# Fitting a nanobody to a bacterial GYD domain-containing protein

A surface that mixes hydrocarbon with charge poses two problems at once: a binder must cover the nonpolar groups while leaving the polar ones a partner or access to water. The site on this bacterial GYD domain-containing protein is such a surface, with leucine, isoleucine and glycine lying among acidic and basic side chains.

Target sequence: MATYIILSKLGPHAFETPDGLKGIATLVREKLRKECPKATWVQSYGCMGSYDVVDIVESDDPQQIEKAVMIIRALGRSTTETLLATPWDEFLKAL

Starting nanobody: QVQLQESGGGLVQAGGSLRLSCAASGSISSGNLVGWYRQAPGKQREFVAISYEDLSSYAGSVKGRFTISRDNAKNTVYLQMNSLEPEDTAVYYCNVFLSKSLYWGQGTQVTVSA

Here is the predicted structure of the unmutated complex.
């Protein structure tokens, strides 16, 4: 089981209206549930700063994460950066 | 470049139905995000419905009354509006997102009388 952090920036057309963003987010969530059943969304955050959305996702299958990222980019009208993450204490033990 | 033209608007009494059409000048497919928005006088444009593949999402105020659909062979998007209320009075716009660009129609007026 590996942890991924998906950092998203909403594109220029991701929300033409504030309530339209809710509609797109609902479609993305539904598509992810259907297409990425081996990926678990641990938590999601709306952010201030360089990124707009941060998703903490776990999976044993990296291809599930790749598919999720492509759905977010295409359907969510977003750009992304994805980090493979290890809990800090576990990271230190491997040194 | 895609051009969109809405039609099917008009005057209808409360409780009535209308079907809006949005004809696209280019090909659209199930992989293109399509949507309907509306703008009432003095208000900001608001979300009504969007569709992608076999999935649809609706604004809370229209859920259960409106249905988005499409006929890709005719390059046309539809909005079936049932149980219309005076608060649904607005100019309705369709849009299509393809090739990283968002294309809008010119709008069609829907007026619902009490």
């Amino acid at each position: 089981m590996a942890t991924y952090i998906i950092l998203s920036k909403l594109g220029p057309h991701a929300f033409e209206t504030p309530d339209g963003l809710k509609g797109i987010a609902t479609l993305v969530r539904e598509k992810l549930r259907k297409e990425c059943p081996k990926a678990t969304w641990v938590q999601s955050y709306g952010c201030m700063g360089s990124y707009d959305v941060v998703d903490i996702v776990e999976s044993d299958d990296p291809q599930q994460i790749e598919k999720a990222v492509m759905i977010i980019r295409a359907l969510g009208r977003s750009t992304t950066e994805t980090l493979l993450a290890t809990p800090w204490d576990e990271f230190l033990k491997a040194l | 470049q895609v051009q969109l033209q809405e039609s099917g608007g008009g005057l209808v009494q409360a409780g009535g139905s209308l079907r809006l059409s949005c004809a696209a000048s280019g090909s659209i497919s199930s992989g293109n995000l399509v949507g309907w928005y509306r703008q009432a006088p003095g208000k900001q444009r608001e979300f009504v419905a969007i569709s992608y593949e076999d999935l649809s999402s609706y604004a809370g105020s229209v859920k259960g009354r409106f249905t988005i659909s499409r006929d890709n062979a005719k390059n046309t998007v539809y909005l079936q509006m049932n149980s219309l209320e005076p608060e649904d009075t607005a100019v309705y716009y369709c849009n299509v997102f393809l090739s990283k660009s968002l294309y809008w129609g010119q709008g069609t007026q829907v007026t619902v009388s009490a």

All structures and binding effects described here are computed rather than measured. Residues are numbered sequentially along each chain, not by an antibody scheme.

Initially, the nanobody's second complementarity-determining region (CDR2) lies along the target helix bearing Gly23, Leu27, Lys31 and Lys34, while CDR3 meets target loop residues His13, Glu16 and Arg77. Each variant is built from, and compared with, the best design so far, called the template.

## D54N

Neither the D54N variant nor the template is predicted to be the better binder. In CDR2, Asp54 forms a salt bridge with target Lys34, which the neutral Asn54 only grazes. The ion pair appears to add little, perhaps because water competes for both charges. Asp54 stays.

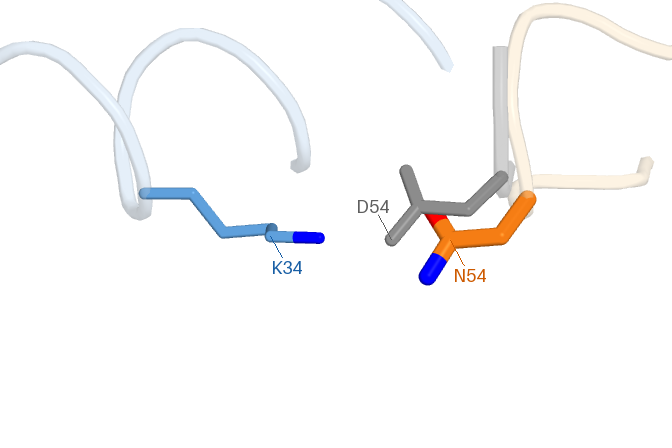
D54N beside target Lys34, with the old side chain gray, the new one orange and the target blue. Here and below, any dashes link polar atoms that lie close in one sampled model; some don't hold up in repeat predictions, and the text doesn't count them.

## S99G

With S99G, the nanobody is expected to rank alongside the template. Neither serine nor glycine at this CDR3 position has a lasting contact with the target, so there seems little to lose. The template is unchanged.

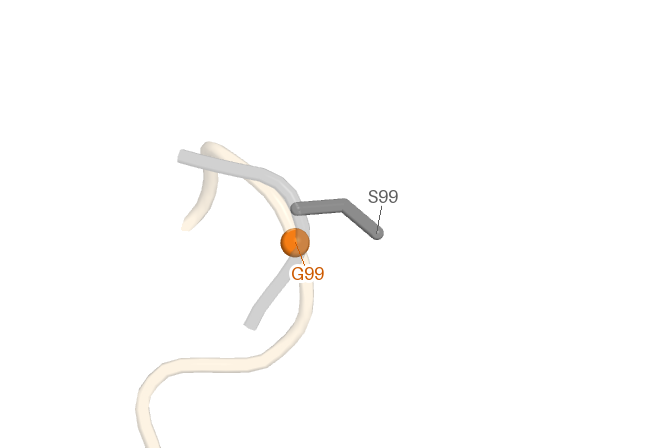
S99G, with no target residue near enough to show.

## E53Y and S57H

Computed for E53Y with S57H: much weaker binding. In the template's CDR2, Glu53 pairs with target Lys31, and Ser57 rests against target Gly23 and Leu27. The variant cannot be placed reliably on the target, so its contacts are unknown. Loss of the charge or crowding by histidine could be responsible. Both substitutions are discarded.

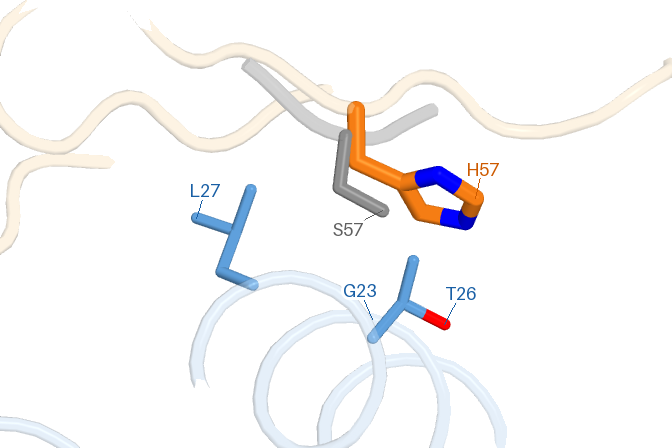
S57H with target Gly23, Thr26 and Leu27.

## I50T and L102S

Of the template and the variant carrying I50T and L102S, the better predicted binder is the variant, by a wide margin. In CDR2, Ile50 touches target Gly23, Ile24 and Leu27, whereas the smaller Thr50 keeps only Leu27. In CDR3, Leu102 lies against target His13 and Glu16; Ser102 retains the His13 contact and hydrogen-bonds to Glu16. Framework Arg45 also gains contact with target Thr17.

Offering a carboxylate a hydroxyl in place of hydrocarbon is chemically favorable, although this variant alone cannot divide the credit. It becomes the template.

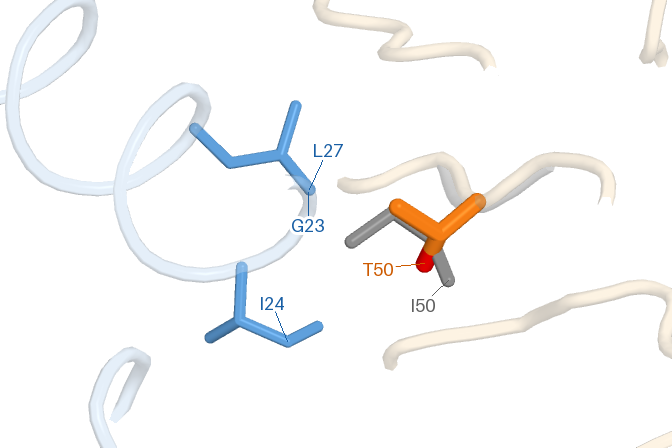
I50T with target Gly23, Ile24 and Leu27.

## S56R and S102N

With S56R and S102N, the nanobody is predicted to rank far below the template. In CDR2, Ser56 skims target Leu27 and Glu30, and Arg56 skims only Leu27. Asn102 still hydrogen-bonds to target Glu16 but now rests against it instead of His13, while framework Tyr37 loses its Glu16 contact. The larger amide may disturb this cluster, or the added arginine may be costly. Neither is retained.

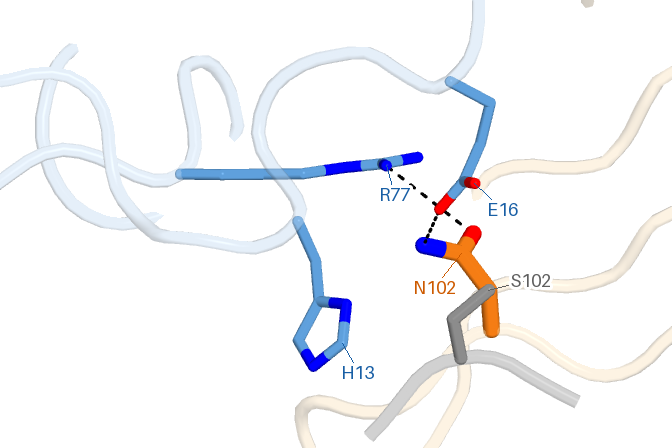
S102N with target His13, Glu16 and Arg77.

## T50I

Computed for T50I: essentially unaltered binding. Restoring isoleucine recovers contact with target Gly23 and Ile24, but binder Ser57 loses its hydrogen bond to the Gly23 backbone, a possibly even trade. This variant differs from the starting nanobody only by L102S, so that substitution appears to account for the earlier gain. The template keeps Thr50 and Ser102.

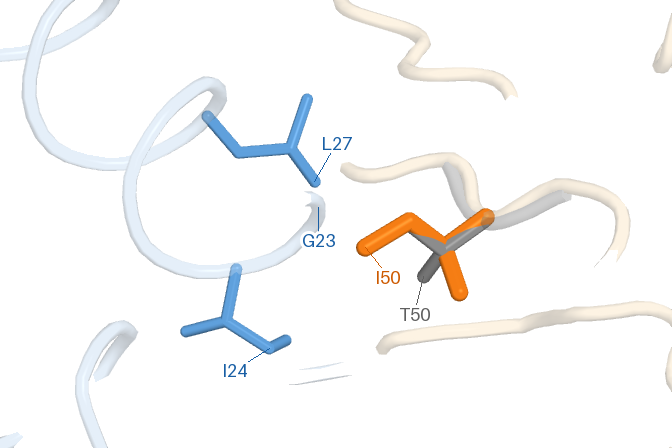
T50I with target Gly23, Ile24 and Leu27.

## S101G

Between the S101G variant and the template, the prediction favors the template. Neither residue at this CDR3 position touches the target consistently, and binder Thr50 gains contact with target Ile24, so the contacts do not explain the decline. Glycine may make the loop more flexible and costlier to order. Ser101 stays.

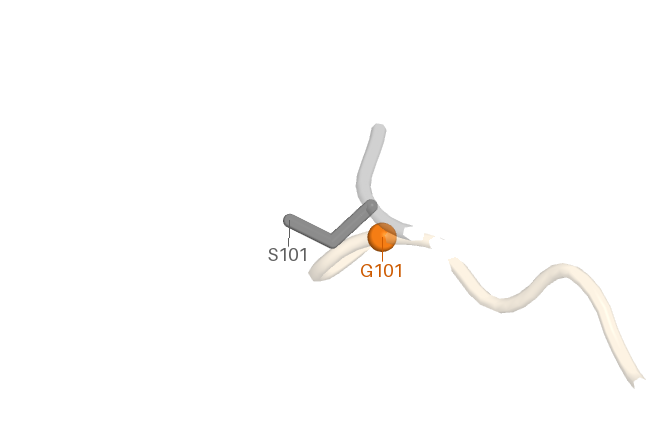
S101G, with no target residue within drawing range.

## K100E

With K100E, the modelled nanobody ranks level with the template. Lysine and glutamate alike only brush target His13, which suggests that this CDR3 side chain is too peripheral for even a charge reversal to matter. Lys100 is kept.

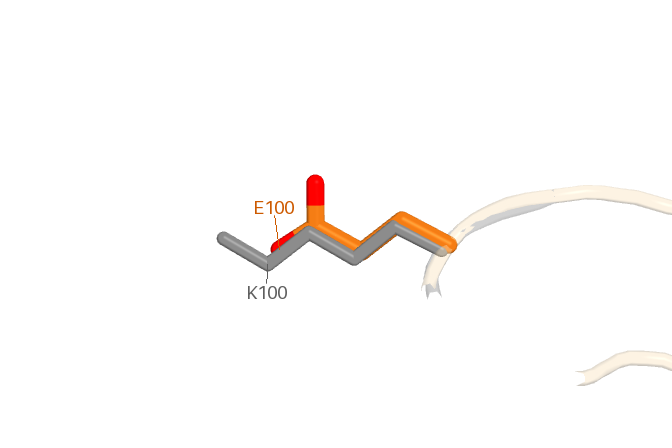
K100E, with no target residue close enough to display.

## L98I and S99G

The calculation for L98I with S99G gives about the same binding as the template. Neither CDR3 position engages the target steadily, before or after substitution. Glycine thus appears tolerated at binder position 99, unlike at 101. Neither change is carried forward.

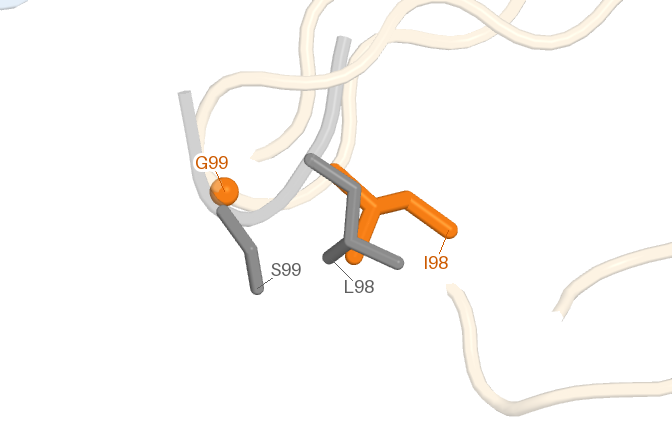
L98I and S99G, with no target residue near enough to show.

## L55Y and F97Y

Of the template and the variant with L55Y and F97Y, the template is predicted to bind far better. Each tyrosine keeps its predecessor's target neighbors: Glu30, Lys31 and Lys34 for position 55 in CDR2, and His13 and Arg77 for position 97 in CDR3. Binder Leu33 and Tyr52 gain contacts with target Leu75 and Lys31, respectively, but binder Glu53 now approaches target Glu35. Repulsion between these carboxylates may contribute, though neither substitution can be singled out. Both are dropped.

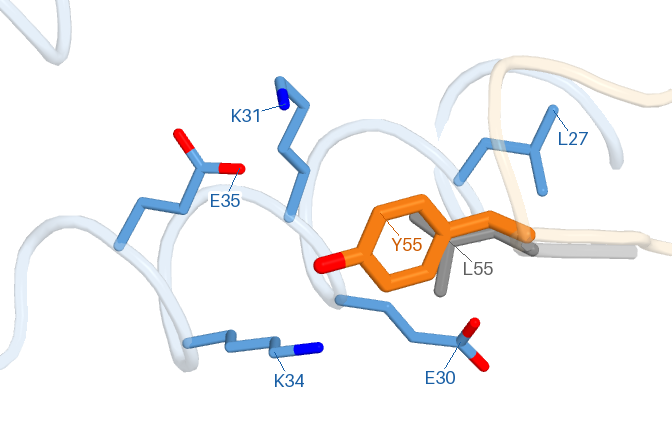
L55Y with target Leu27, Glu30, Lys31, Lys34 and Glu35.

## Y52H

With Y52H, the nanobody is expected to fall far below the template. Both rings at this CDR2 position lie against target Leu75, so no lost partner explains the result. The smaller, more polar imidazole may cover the leucine less effectively. Tyr52 remains.

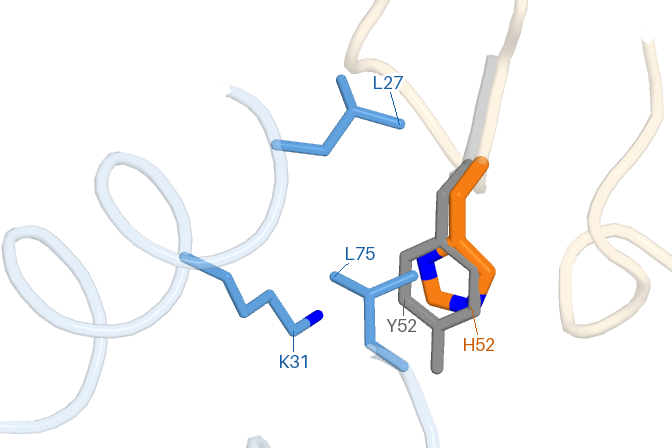
Y52H with target Leu27, Lys31 and Leu75.

## F97R

Computed for F97R: tighter binding to the target. Like phenylalanine, Arg97 rests against target His13 and Arg77, but it also hydrogen-bonds to the backbone of target Ala74 and Leu75. Elsewhere in CDR3, Ser99 and Ser101 gain backbone hydrogen bonds to target Arg77, and Ser102 gains a hydrogen bond to target His13.

Arginine's long side chain ends in donors well suited to backbone carbonyls. The resulting network apparently outweighs the cost of placing a positive charge beside target Arg77. This variant becomes the template.

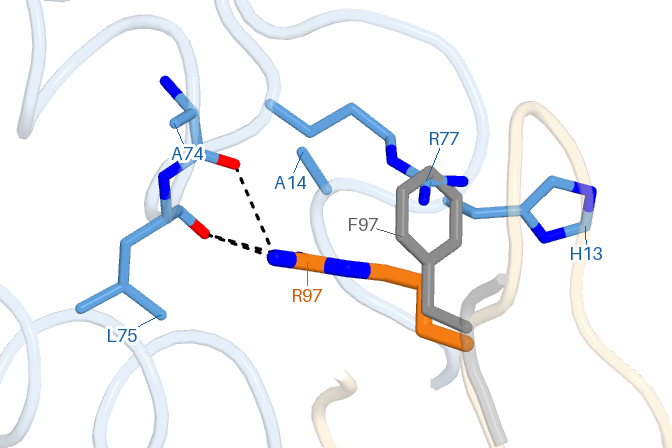
F97R with target His13, Ala14, Ala74, Leu75 and Arg77.

## Y52T

Between the Y52T variant and the template, the much stronger predicted binder is the template. Thr52 keeps contact with target Leu75 and adds Leu27, but its surroundings rearrange. Binder Leu33 shifts from target Ile24 to Leu75, binder Asp54 replaces Glu53 as the partner of target Lys31, and binder Ser57 loses target Thr26. Binder Leu98 gains a backbone hydrogen bond to target Arg77.

Together with Y52H, this suggests that tyrosine's large ring provides a fit that smaller residues cannot reproduce. Tyr52 stays.

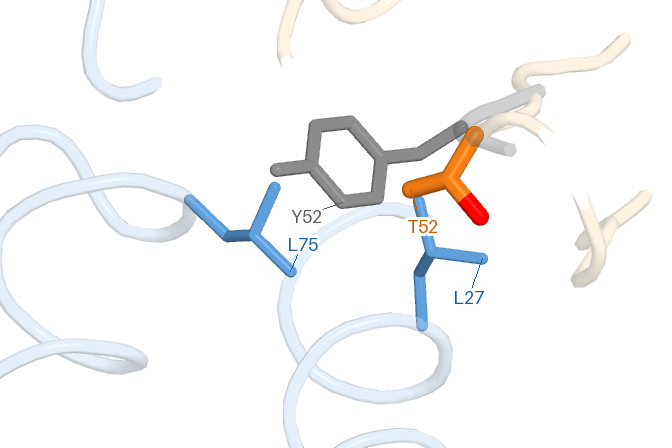
Y52T with target Leu27 and Leu75.

## T50I and K100R

With T50I and K100R, the nanobody is predicted to rank alongside the template. Ile50 adds target Ile24 to threonine's contacts with Gly23 and Leu27, and binder Ser57 again loses its hydrogen bond to Gly23. Arg100, like lysine, only grazes target His13 and Arg77. Both positions again appear tolerant, and the template stands.

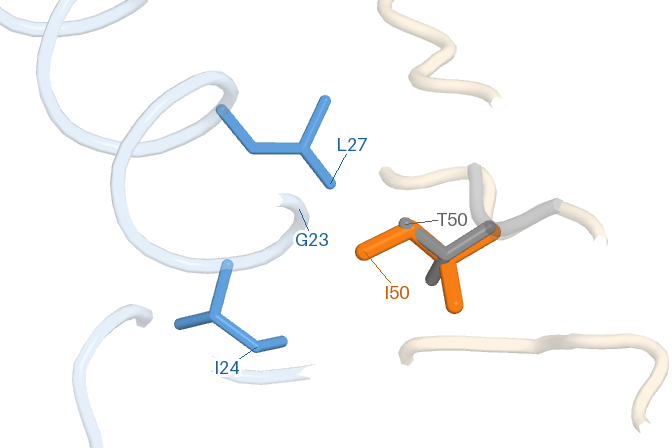
T50I beside target Gly23, Ile24 and Leu27.

## L33Y and L55K

The calculation for L33Y with L55K gives much weaker binding. In the template, Leu33 of CDR1 touches target Ile24, and Leu55 lies against target Glu30, Lys31 and Lys34. No dependable bound arrangement emerges for the variant. Tyrosine might crowd the helix, and lysine might be repelled by the target lysines, but their effects cannot be separated. Both leucines are kept.

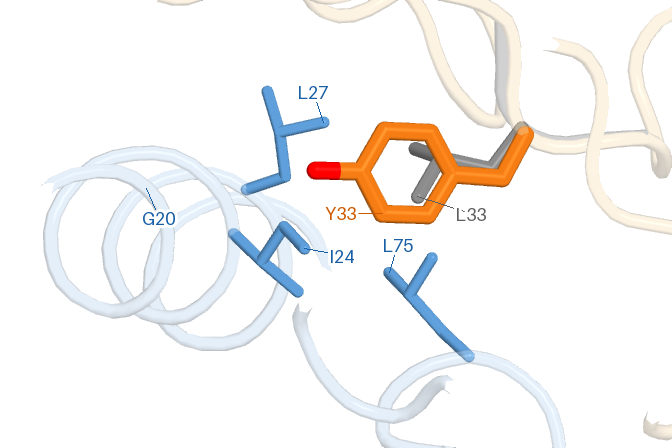
L33Y laid onto the template's pose, with target Gly20, Ile24, Leu27 and Leu75.

## R97H

Of the template and the R97H variant, the better modelled binder is the template. His97 still touches target His13 and Arg77, and it hydrogen-bonds to target Glu16 and Arg77 in place of the Ala74 and Leu75 backbone. Binder Ser101 and Ser102 lose their hydrogen bonds to target Arg77 and His13, respectively. Relieving the charge repulsion seems not to repay the loss of arginine's reach. Arg97 stays.

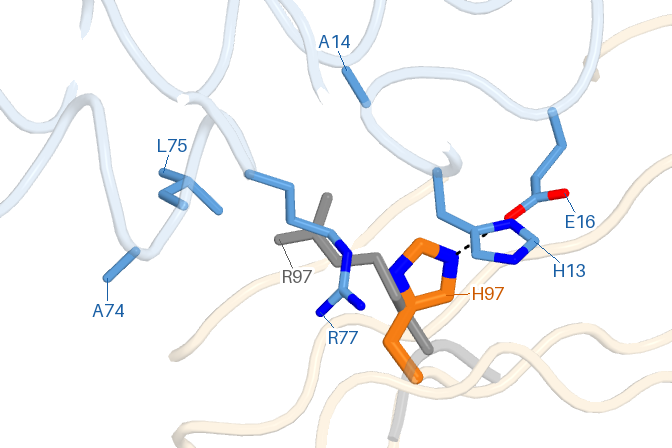
R97H with target His13, Ala14, Glu16, Ala74, Leu75 and Arg77.

## The design carrying I50T, F97R and L102S

The best design overall combines I50T, F97R and L102S. It is predicted to bind far better than the starting nanobody, with a confidently modelled interface.

Final sequence: QVQLQESGGGLVQAGGSLRLSCAASGSISSGNLVGWYRQAPGKQREFVATSYEDLSSYAGSVKGRFTISRDNAKNTVYLQMNSLEPEDTAVYYCNVRLSKSSYWGQGTQVTVSA

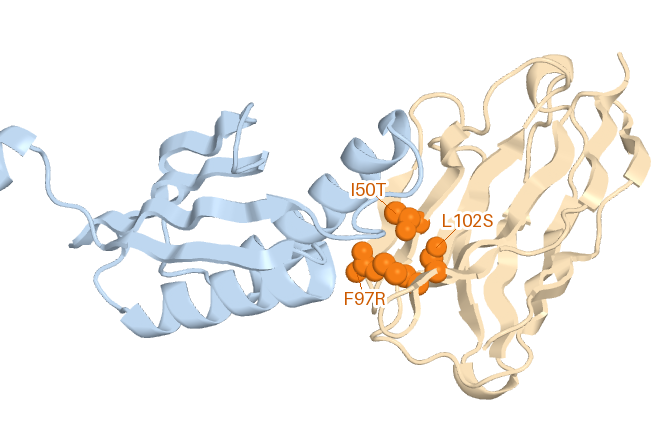
The final complex, with the target pale blue, the nanobody pale orange and the I50T, F97R and L102S side chains as orange spheres.

At the target's loops, the predictions favor well-placed hydrogen bond donors: a small hydroxyl at binder position 102 for target His13 and Glu16, and arginine at 97 to reach the neighboring backbone of target Ala74 and Leu75. Framework Tyr37 and Trp104 also rest against target Glu16, and Phe47 covers target Asp19, Gly20 and Gly23, although these aromatic residues are untested.

Along the helices, the predictions favor keeping the binder's large Tyr52 ring against target Leu75. They also support nonpolar Leu33 and Leu55, acidic Glu53 and small Ser57 in the binder, with less certainty because these change only in pairs. Binder position 50 accepts threonine or isoleucine, and the charges at 54 and 100 appear to matter little.

The predictions disfavor histidine or threonine at binder position 52, histidine in place of Arg97, glycine at 101, and the tested pairs that add bulk along the helix. More contacts do not by themselves improve predicted binding; the favored design preserves its fit on the helices while giving the target's polar groups suitable partners.